# Editing a nanobody against an HPt domain-containing protein

The target, an HPt domain-containing protein from Alphaproteobacteria: MNKTSETADLIDFSQIDALLSAAGRDGVNDIMRAFWRSTDNLTSQLKRQLEDEDFAEAARTSHAIKGSAANVGACLLSAAARSVETDCRNSDAASAIAAFDDLLSAYQETRRVLSAHIDDAA

The starting nanobody binder, numbered sequentially along its chain: QVQLVETGGGLVQPGGSLKLSCAASGSISDFWLMGWYRQAPGKQRELVATMLSSGTIVSEDSVKGRFTISRDNAKNTVYLQMNSLKPEDTAVYYCNAGERLDLGVKYWGQGTQVTVSS

Folding the sequences together gives this model.
């Protein structure tokens, strides 16, 4: 009872469902594969940038994650990326690192939930 | 074992304020997220606001500016300050807490009634 509907509030499935209607499962899978690959790359970059205290670059990388996550309805991931971006613009290293840990957790769960949703939609 | 106990509900006139509190107790002392859902009669449960341990907030647009979520991580307690209450806010409000890697669906409180009526 408390699983799919609560995750729907943290992930907006309407974006993926619209893509399923427009492009079919294979089209959505291609879009999502590109998203996973890009996000893996961006989170790896972000990790290095935070370790190096390259806050201007980290803010830009976080901004990219925020935007692409919003486009696929990943609301929690997008919110976590916004927090990293803000903390980087304020040069608040400790807060940025904490928000980045949350971003990684949100990404892992987003990937699991969206992948399951797409598989179940057929 | 984890227990979530909500307090602070009640009857209030339109325009009034309430502050909800939810204290978590038990074997888990470090929740990744804590937040609030609500369920009005005949409707599905909906997210009101949730906060990650870092302070990141996700909230519904309809409550932004009126409701403020906060946490005291040392006390494992989450709060919801509700201002400018409207009859449409009438619902049972549920506390929710989740461990990392489980998107906030693991533990629920019993709910507290909020009624906004003249």
């Amino acid at each position: 009872m408390n699983k799919t509907s609560e995750t729907a509030d943290l992930i907006d499935f309407s974006q993926i469902d619209a893509l399923l209607s427009a492009a079919g499962r294979d089209g959505v899978n291609d879009i999502m594969r590109a998203f996973w690959r890009s996000t893996d790359n961006l989170t790896s970059q972000l990790k290095r940038q935070l370790e190096d205290e390259d806050f201007a670059e980290a803010a830009r990388t976080s901004h990219a994650i925020k935007g692409s996550a919003a486009n696929v309805g990943a609301c929690l991931l997008s919110a976590a990326a916004r927090s990293v971006e803000t903390d980087c613009r304020n040069s608040d290293a400790a807060s940025a690192i904490a928000a980045f840990d949350d971003l990684l957790s949100a990404y892992q769960e987003t990937r699991r939930v969206l992948s399951a949703h797409i598989d179940d939609a057929a | 074992q984890v227990q979530l106990v909500e307090t602070g509900g009640g009857l209030v006139q339109p325009g009034g304020s309430l502050k909800l509190s939810c204290a978590a107790s038990g074997s888990i002392s470090d929740f990744w997220l804590m937040g609030w859902y609500r369920q009005a009669p005949g409707k599905q449960r909906e997210l009101v606001a949730t906060m990650l341990s870092s302070g990141t907030i996700v909230s519904e647009d309809s409550v932004k500016g009126r409701f403020t979520i906060s946490r005291d991580n040392a006390k494992n307690t989450v709060y919801l300050q509700m201002n400018s209450l409207k009859p449409e806010d009438t619902a049972v409000y549920y506390c929710n807490a989740g461990e990392r890697l489980d998107l906030g669906v693991k533990y629920w409180g019993q709910g507290t009634q909020v009624t906004v009526s003249s």

All structures and outcomes here are model predictions, and none has been checked by experiment.

## Round 1: T56V and L103I

In the binder's CDR2 loop, T56 touches target A79 and hydrogen-bonds to S83. In CDR3, L103 rests against target E109. What happens with valine and isoleucine in their places?

Prediction: The modelled interaction gets much stronger, and this variant becomes the parent sequence. V56 gives up the hydrogen bond but covers target A79 and A80, while I103 reaches S105, Q108 and E109. Binder S53 also gains hydrogen bonds to target D102, and binder K106 a salt bridge to E109. Broader packing and these new bonds may both contribute.

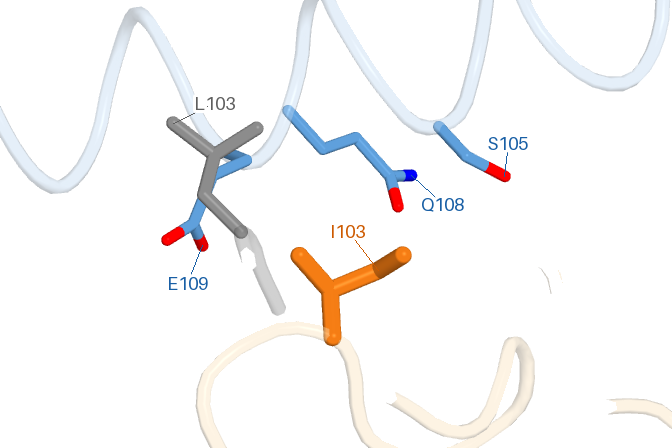
L103I beside target S105, Q108 and E109, with the old binder overlaid on the new pose, the old side chain gray, the new one orange and target residues blue. Each close-up shows one of several predicted models, with close polar atoms joined by dashes; the text goes by what most predictions agree on, which may be fewer bonds.

## Round 2: V56T, I103L and Y107H

Binder V56 covers target A79 and A80, I103 lies along S105, Q108 and E109, and Y107 in CDR3 has no lasting contact. How does undoing round 1 while adding histidine fare?

Prediction: It is strongly disfavored by the calculation. The pose moves, T56 trades target A80 for S83, L103 keeps only E109, and binder S53 loses its backbone bond to target D102. H107 makes no lasting contact either, so any part it plays is unexplained.

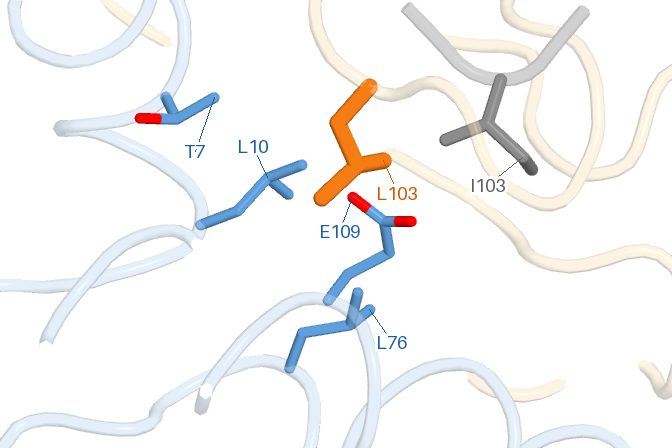
I103L near target T7, L10, L76 and E109, with the old binder overlaid on the new pose.

## Round 3: S53L and V56K

In CDR2, S53 hydrogen-bonds to target D102 through both backbone and side chain, and V56 sits on A79 and A80. What do leucine and lysine do here?

Prediction: The effect is strongly negative, and the model cannot place the binder reliably. Leucine has no hydroxyl to offer the aspartate, and lysine brings a long, charged chain to a small nonpolar patch. Either could be responsible.

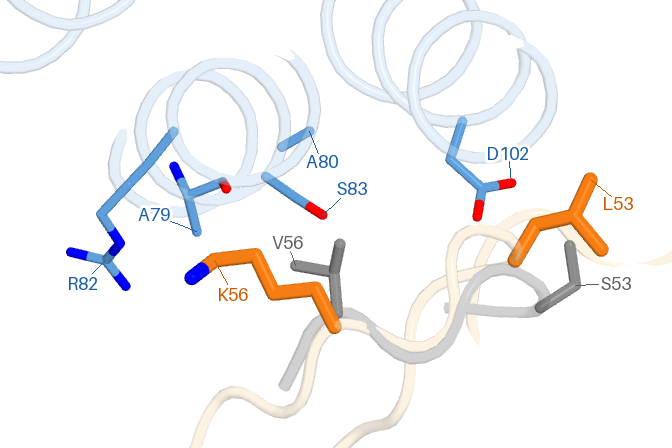
V56K and S53L overlaid on the earlier pose, near target A79, A80, S83 and D102.

## Round 4: S53T, R100I and K106R

Binder S53 bonds to target D102. In CDR3, R100 forms a salt bridge with D102 and hydrogen-bonds to S105 and the D101 backbone. Binder K106 touches target T7 and pairs with E109, close to the like-charged R112. What follows when all three change?

Prediction: The calculation favors the variant, which becomes the parent sequence. T53 keeps the backbone bond, and I100 has no lasting contact. The pose shifts, R106 pairs with target D9, and binder Y37 and T50 gain hydrogen bonds to D9 as well. This polar cluster may outweigh the loss of R100, though no edit is tested alone.

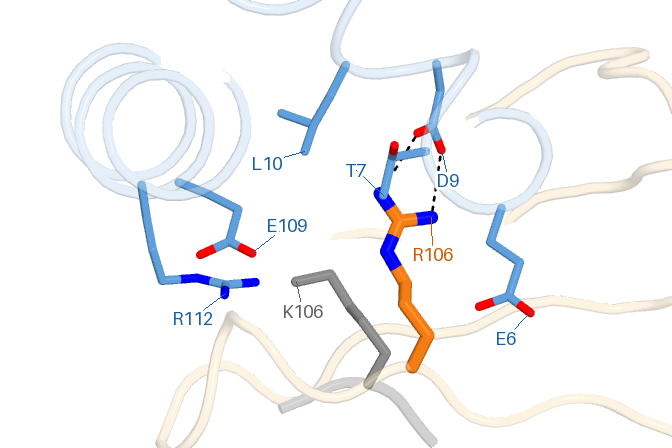
K106R among target E6, T7, D9, E109 and R112.

## Round 5: T50N and S54W

In CDR2, T50 touches and hydrogen-bonds to target D9. Binder S54 lies against target A98 and bonds to D102 through backbone and side chain. How do asparagine and tryptophan compare?

Prediction: The modelled interaction gets much weaker, with no dependable binding arrangement. Tryptophan removes the serine hydroxyl and probably crowds the site, although asparagine may share the blame.

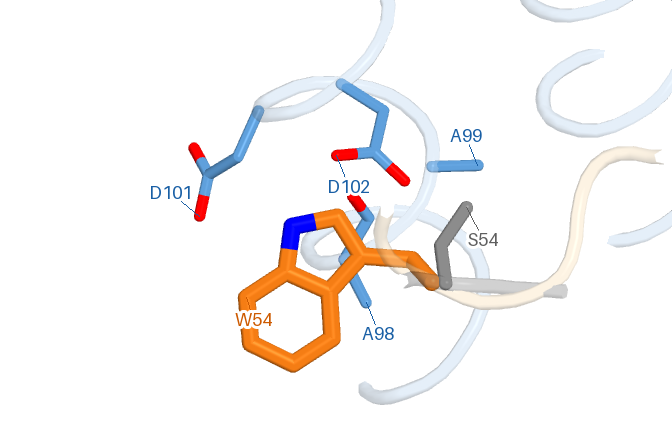
S54W overlaid on the earlier pose, near target A98, A99, D101 and D102.

## Round 6: V58T and G104P

Binder V58 in CDR2 rests on target L76, while G104 in CDR3 only grazes E109 and R112. What is the effect of threonine and proline?

Prediction: It is strongly negative, and the binder's position becomes uncertain. Threonine brings a polar group to a hydrophobic contact, and proline may forbid a loop shape that glycine allows.

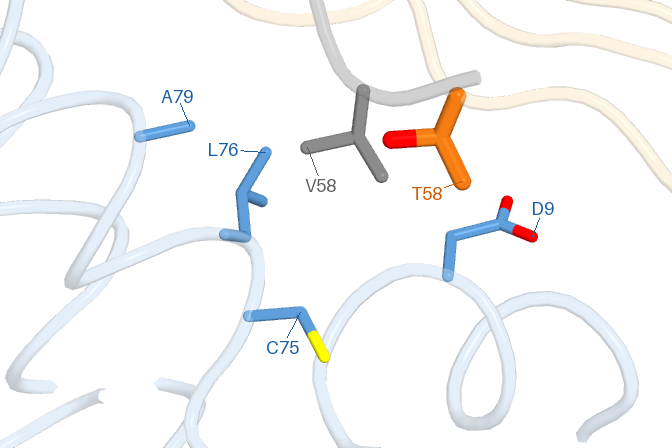
V58T near target D9, C75, L76 and A79.

## Round 7: L52F and R106I

Binder L52 in CDR2 fits against target L76 and D102, and R106 forms a salt bridge with D9. How does the design respond to phenylalanine and isoleucine?

Prediction: The calculation strongly disfavors the pair and finds no trustworthy pose. Isoleucine cannot pair with an aspartate, and the aromatic ring may be too bulky for the leucine's space.

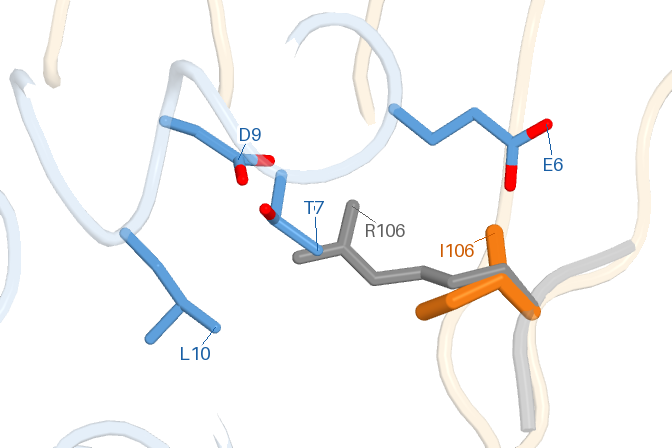
R106I overlaid on the earlier pose, near target E6, T7, D9 and L10.

## Round 8: S54R and R106K

Binder S54 touches target A98 and bonds to D102, while R106 pairs with D9. What happens with a positive side chain at each position?

Prediction: The effect is large and negative, leaving the docking unresolved. Arginine could in principle pair with D102, but it may not fit where serine does. Lysine keeps the charge at 106, yet offers fewer hydrogen-bond donors than arginine.

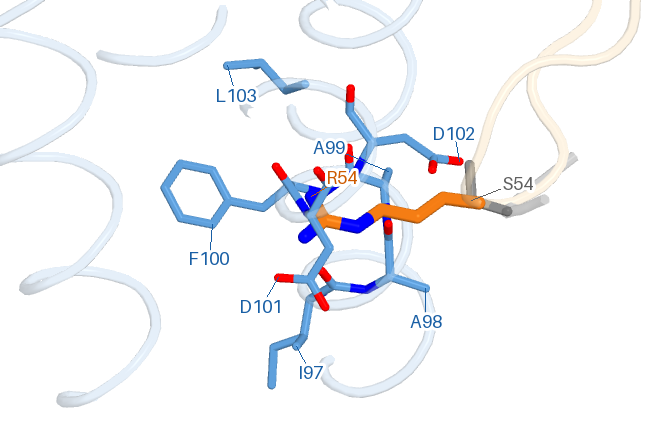
S54R overlaid on the earlier pose, near target A98, A99, D101 and D102.

## Round 9: I103R and G104Y

In CDR3, I103 lies against target Q108 and E109, and G104 brushes E109 and R112. What do arginine and tyrosine bring?

Prediction: The modelled interaction becomes far weaker, and no reliable complex emerges. Two large neighboring side chains may crowd the target helix or reshape the loop, despite the possible attraction between arginine and E109.

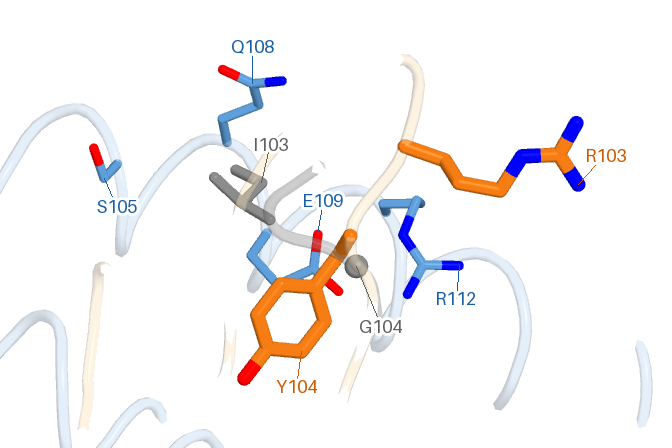
G104Y and I103R overlaid on the earlier pose, near target S105, Q108, E109 and R112.

## Round 10: T53G, V56T and I103L

Binder T53 bonds to target D102 through its backbone, V56 covers A79 and A80, and I103 meets Q108 and E109. Where do these three edits lead?

Prediction: The effect is roughly neutral, and the parent sequence stays. G53 hardly reaches target D102, T56 exchanges A80 for a hydrogen bond to S83, and L103 adds S105. Gains and losses may cancel. Evidently T56 and L103, both present in round 2, can be tolerated in this setting.

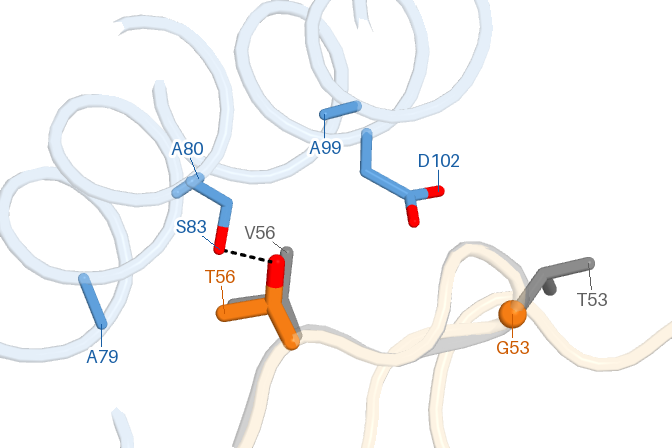
V56T and T53G near target A79, A80, S83 and D102.

## Round 11: T50V and G104P

Binder T50 hydrogen-bonds to target D9, and G104 makes only glancing contact with E109 and R112. How do valine and proline fare?

Prediction: They are heavily disfavored by the calculation, which cannot settle on a pose. Valine resembles threonine in shape but lacks the hydroxyl for D9. G104P also appears in round 6, making it a suspect, though it is never tested alone.

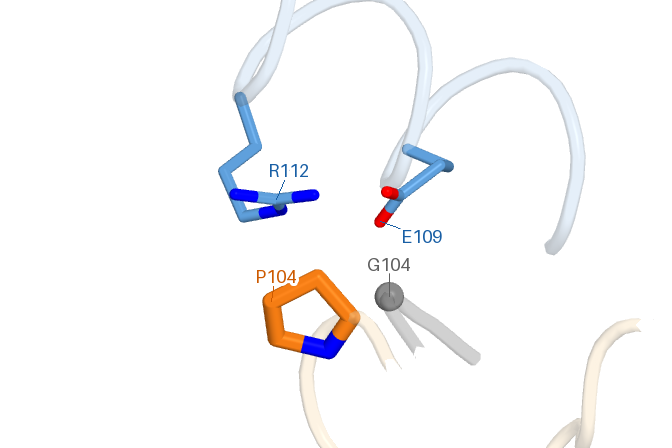
G104P overlaid on the earlier pose, near target E109 and R112.

## Round 12: S54N and V58L

In CDR2, S54 touches target A98 and bonds to D102, while V58 meets L76. What happens if each grows a little but keeps its polar or nonpolar character?

Prediction: The modelled interaction weakens sharply, and the binder has no well-defined placement. CDR2 may fit too closely for even modest growth. All three larger replacements for S54 accompany large losses, each alongside another edit.

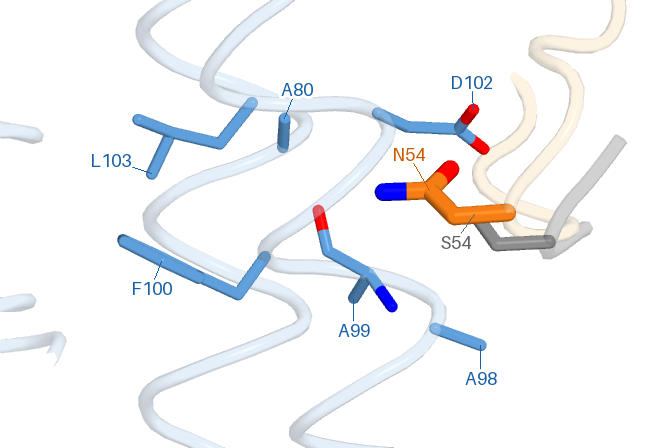
S54N overlaid on the earlier pose, near target A98, A99 and D102.

## Round 13: I100R and I103L

Binder I100 has no lasting target contact, and I103 touches target Q108 and E109. What comes of returning both to their starting residues?

Prediction: The modelled interaction gets stronger, and this becomes the parent sequence. R100 regains its salt bridge to target D102 and its hydrogen bond to S105, while L103 spans S105, Q108 and E109. The restored charge pair, now alongside the D9 cluster, is a plausible cause, but leucine may also help.

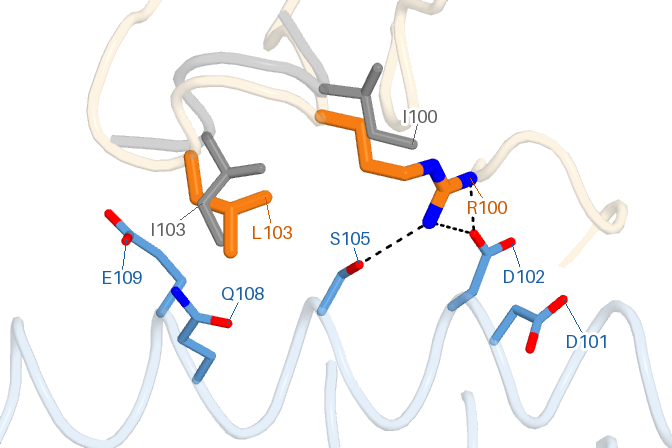
I103L and I100R near target D101, D102, S105, Q108 and E109.

## Round 14: V56T and L103P

Binder V56 covers target A79 and A80, and L103 spans S105, Q108 and E109. What changes with threonine and proline?

Prediction: The modelled interaction is essentially unchanged, so the parent sequence is kept. T56 again swaps target A80 for S83. P103 loses S105 but holds Q108 and E109, and binder G104 gains a backbone hydrogen bond to E109. The new bonds may offset the lost packing.

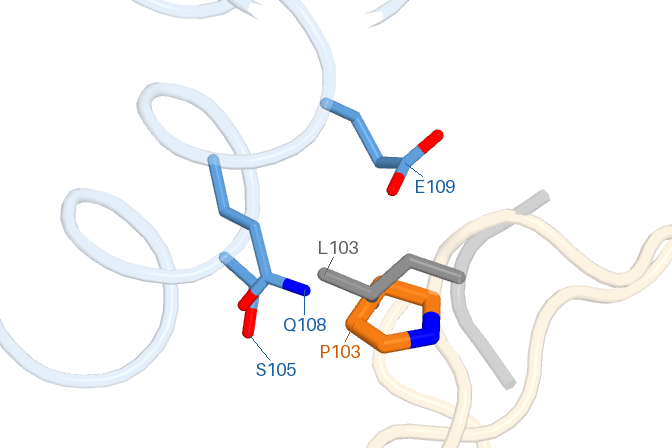
L103P beside target S105, Q108 and E109.

## Round 15: T50N, V58T and L103V

Binder T50 bonds to target D9, V58 rests on L76, and L103 lies along S105, Q108 and E109. How does this trio of edits compare?

Prediction: The effect is strongly negative. N50 and V103 keep their predecessors' partners, but T58 only skims target D9 and L76, and binder V56 loses target A80. Looser hydrophobic packing under CDR2 is a likely reason, consistent with round 6.

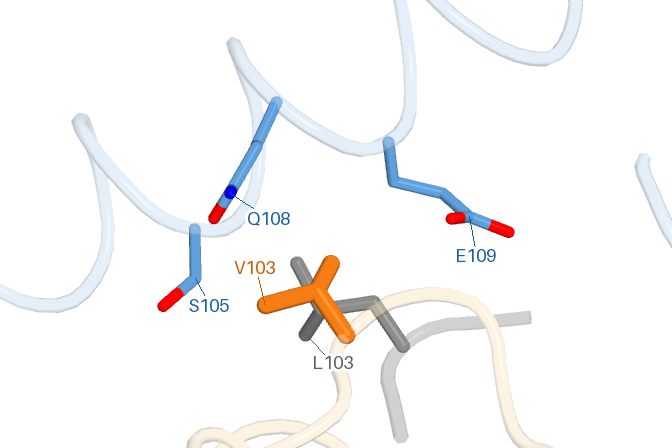
L103V beside target S105, Q108 and E109.

## Round 16: R100K and R106I

Binder R100 pairs with target D102 and bonds to S105. Binder R106 pairs with target D9 and bonds to the E6 backbone. What follows from replacing both arginines?

Prediction: The modelled interaction gets much weaker. K100 keeps target S105 but moves its salt bridge to D101, and I106 touches only T7. Binder Y37 and T50 lose hydrogen bonds to target D9, suggesting that R106 helps organize that cluster.

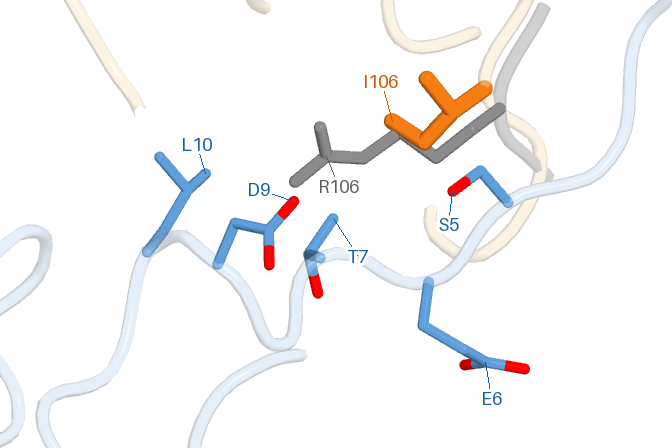
R106I near target S5, E6, T7, D9 and L10.

## Round 17: V56P and R106Y

Binder V56 sits on target A79 and A80, while R106 engages D9 and the E6 backbone. What do proline and tyrosine do?

Prediction: The calculation strongly disfavors them. The pose shifts, with P56 against target A79 and S83. Y106 touches target S5 and E6 and hydrogen-bonds to T7 and E109, but the D9 salt bridge and binder T50's bond to D9 are gone. The new contacts seem not to compensate, and proline may also strain CDR2.

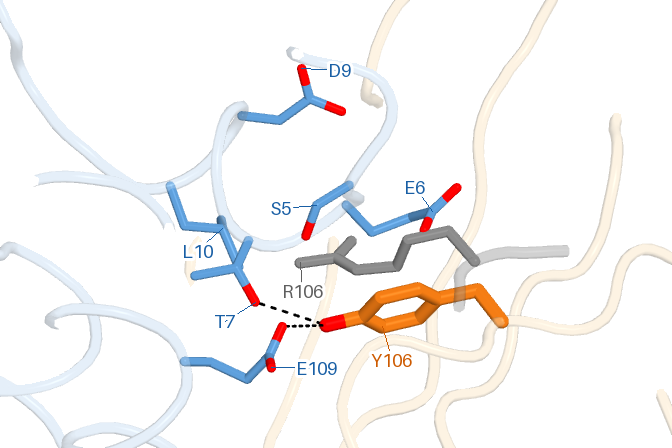
R106Y near target S5, E6, T7, D9 and E109.

## The final design

The best design overall comes from round 13: QVQLVETGGGLVQPGGSLKLSCAASGSISDFWLMGWYRQAPGKQRELVATMLTSGVIVSEDSVKGRFTISRDNAKNTVYLQMNSLKPEDTAVYYCNAGERLDLGVRYWGQGTQVTVSS

It differs from the start by S53T, T56V and K106R. Its interface is modelled with confidence, and the predicted interaction is much stronger than the starting design's.

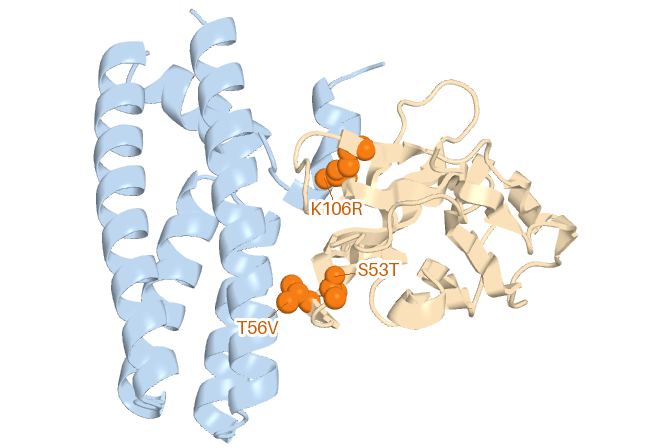
The final complex, with the target pale blue, the binder pale orange and side chains that differ from the start as orange spheres.

## What this target wants from a binder

The predictions favor polar partners for two target aspartates. D9 takes a salt bridge from binder R106 and hydrogen bonds from T50 and framework Y37, with framework L47 resting alongside. D102 takes a salt bridge from binder R100 and hydrogen bonds from S54 and the T53 backbone.

Between these anchors, the predictions favor a close hydrophobic fit, with binder W32, L52 and V58 against target L76. There is more latitude at binder position 56, where valine or threonine suits the surface around target A79, and at 103, where leucine, isoleucine or proline can lie along target Q108 and E109.

The calculation disfavors variants that enlarge binder S54 or L52, replace T50, V58, G104 or R106, or put long, charged side chains at 56 or 103. Because every round combines edits, these warnings remain inferences about the individual positions.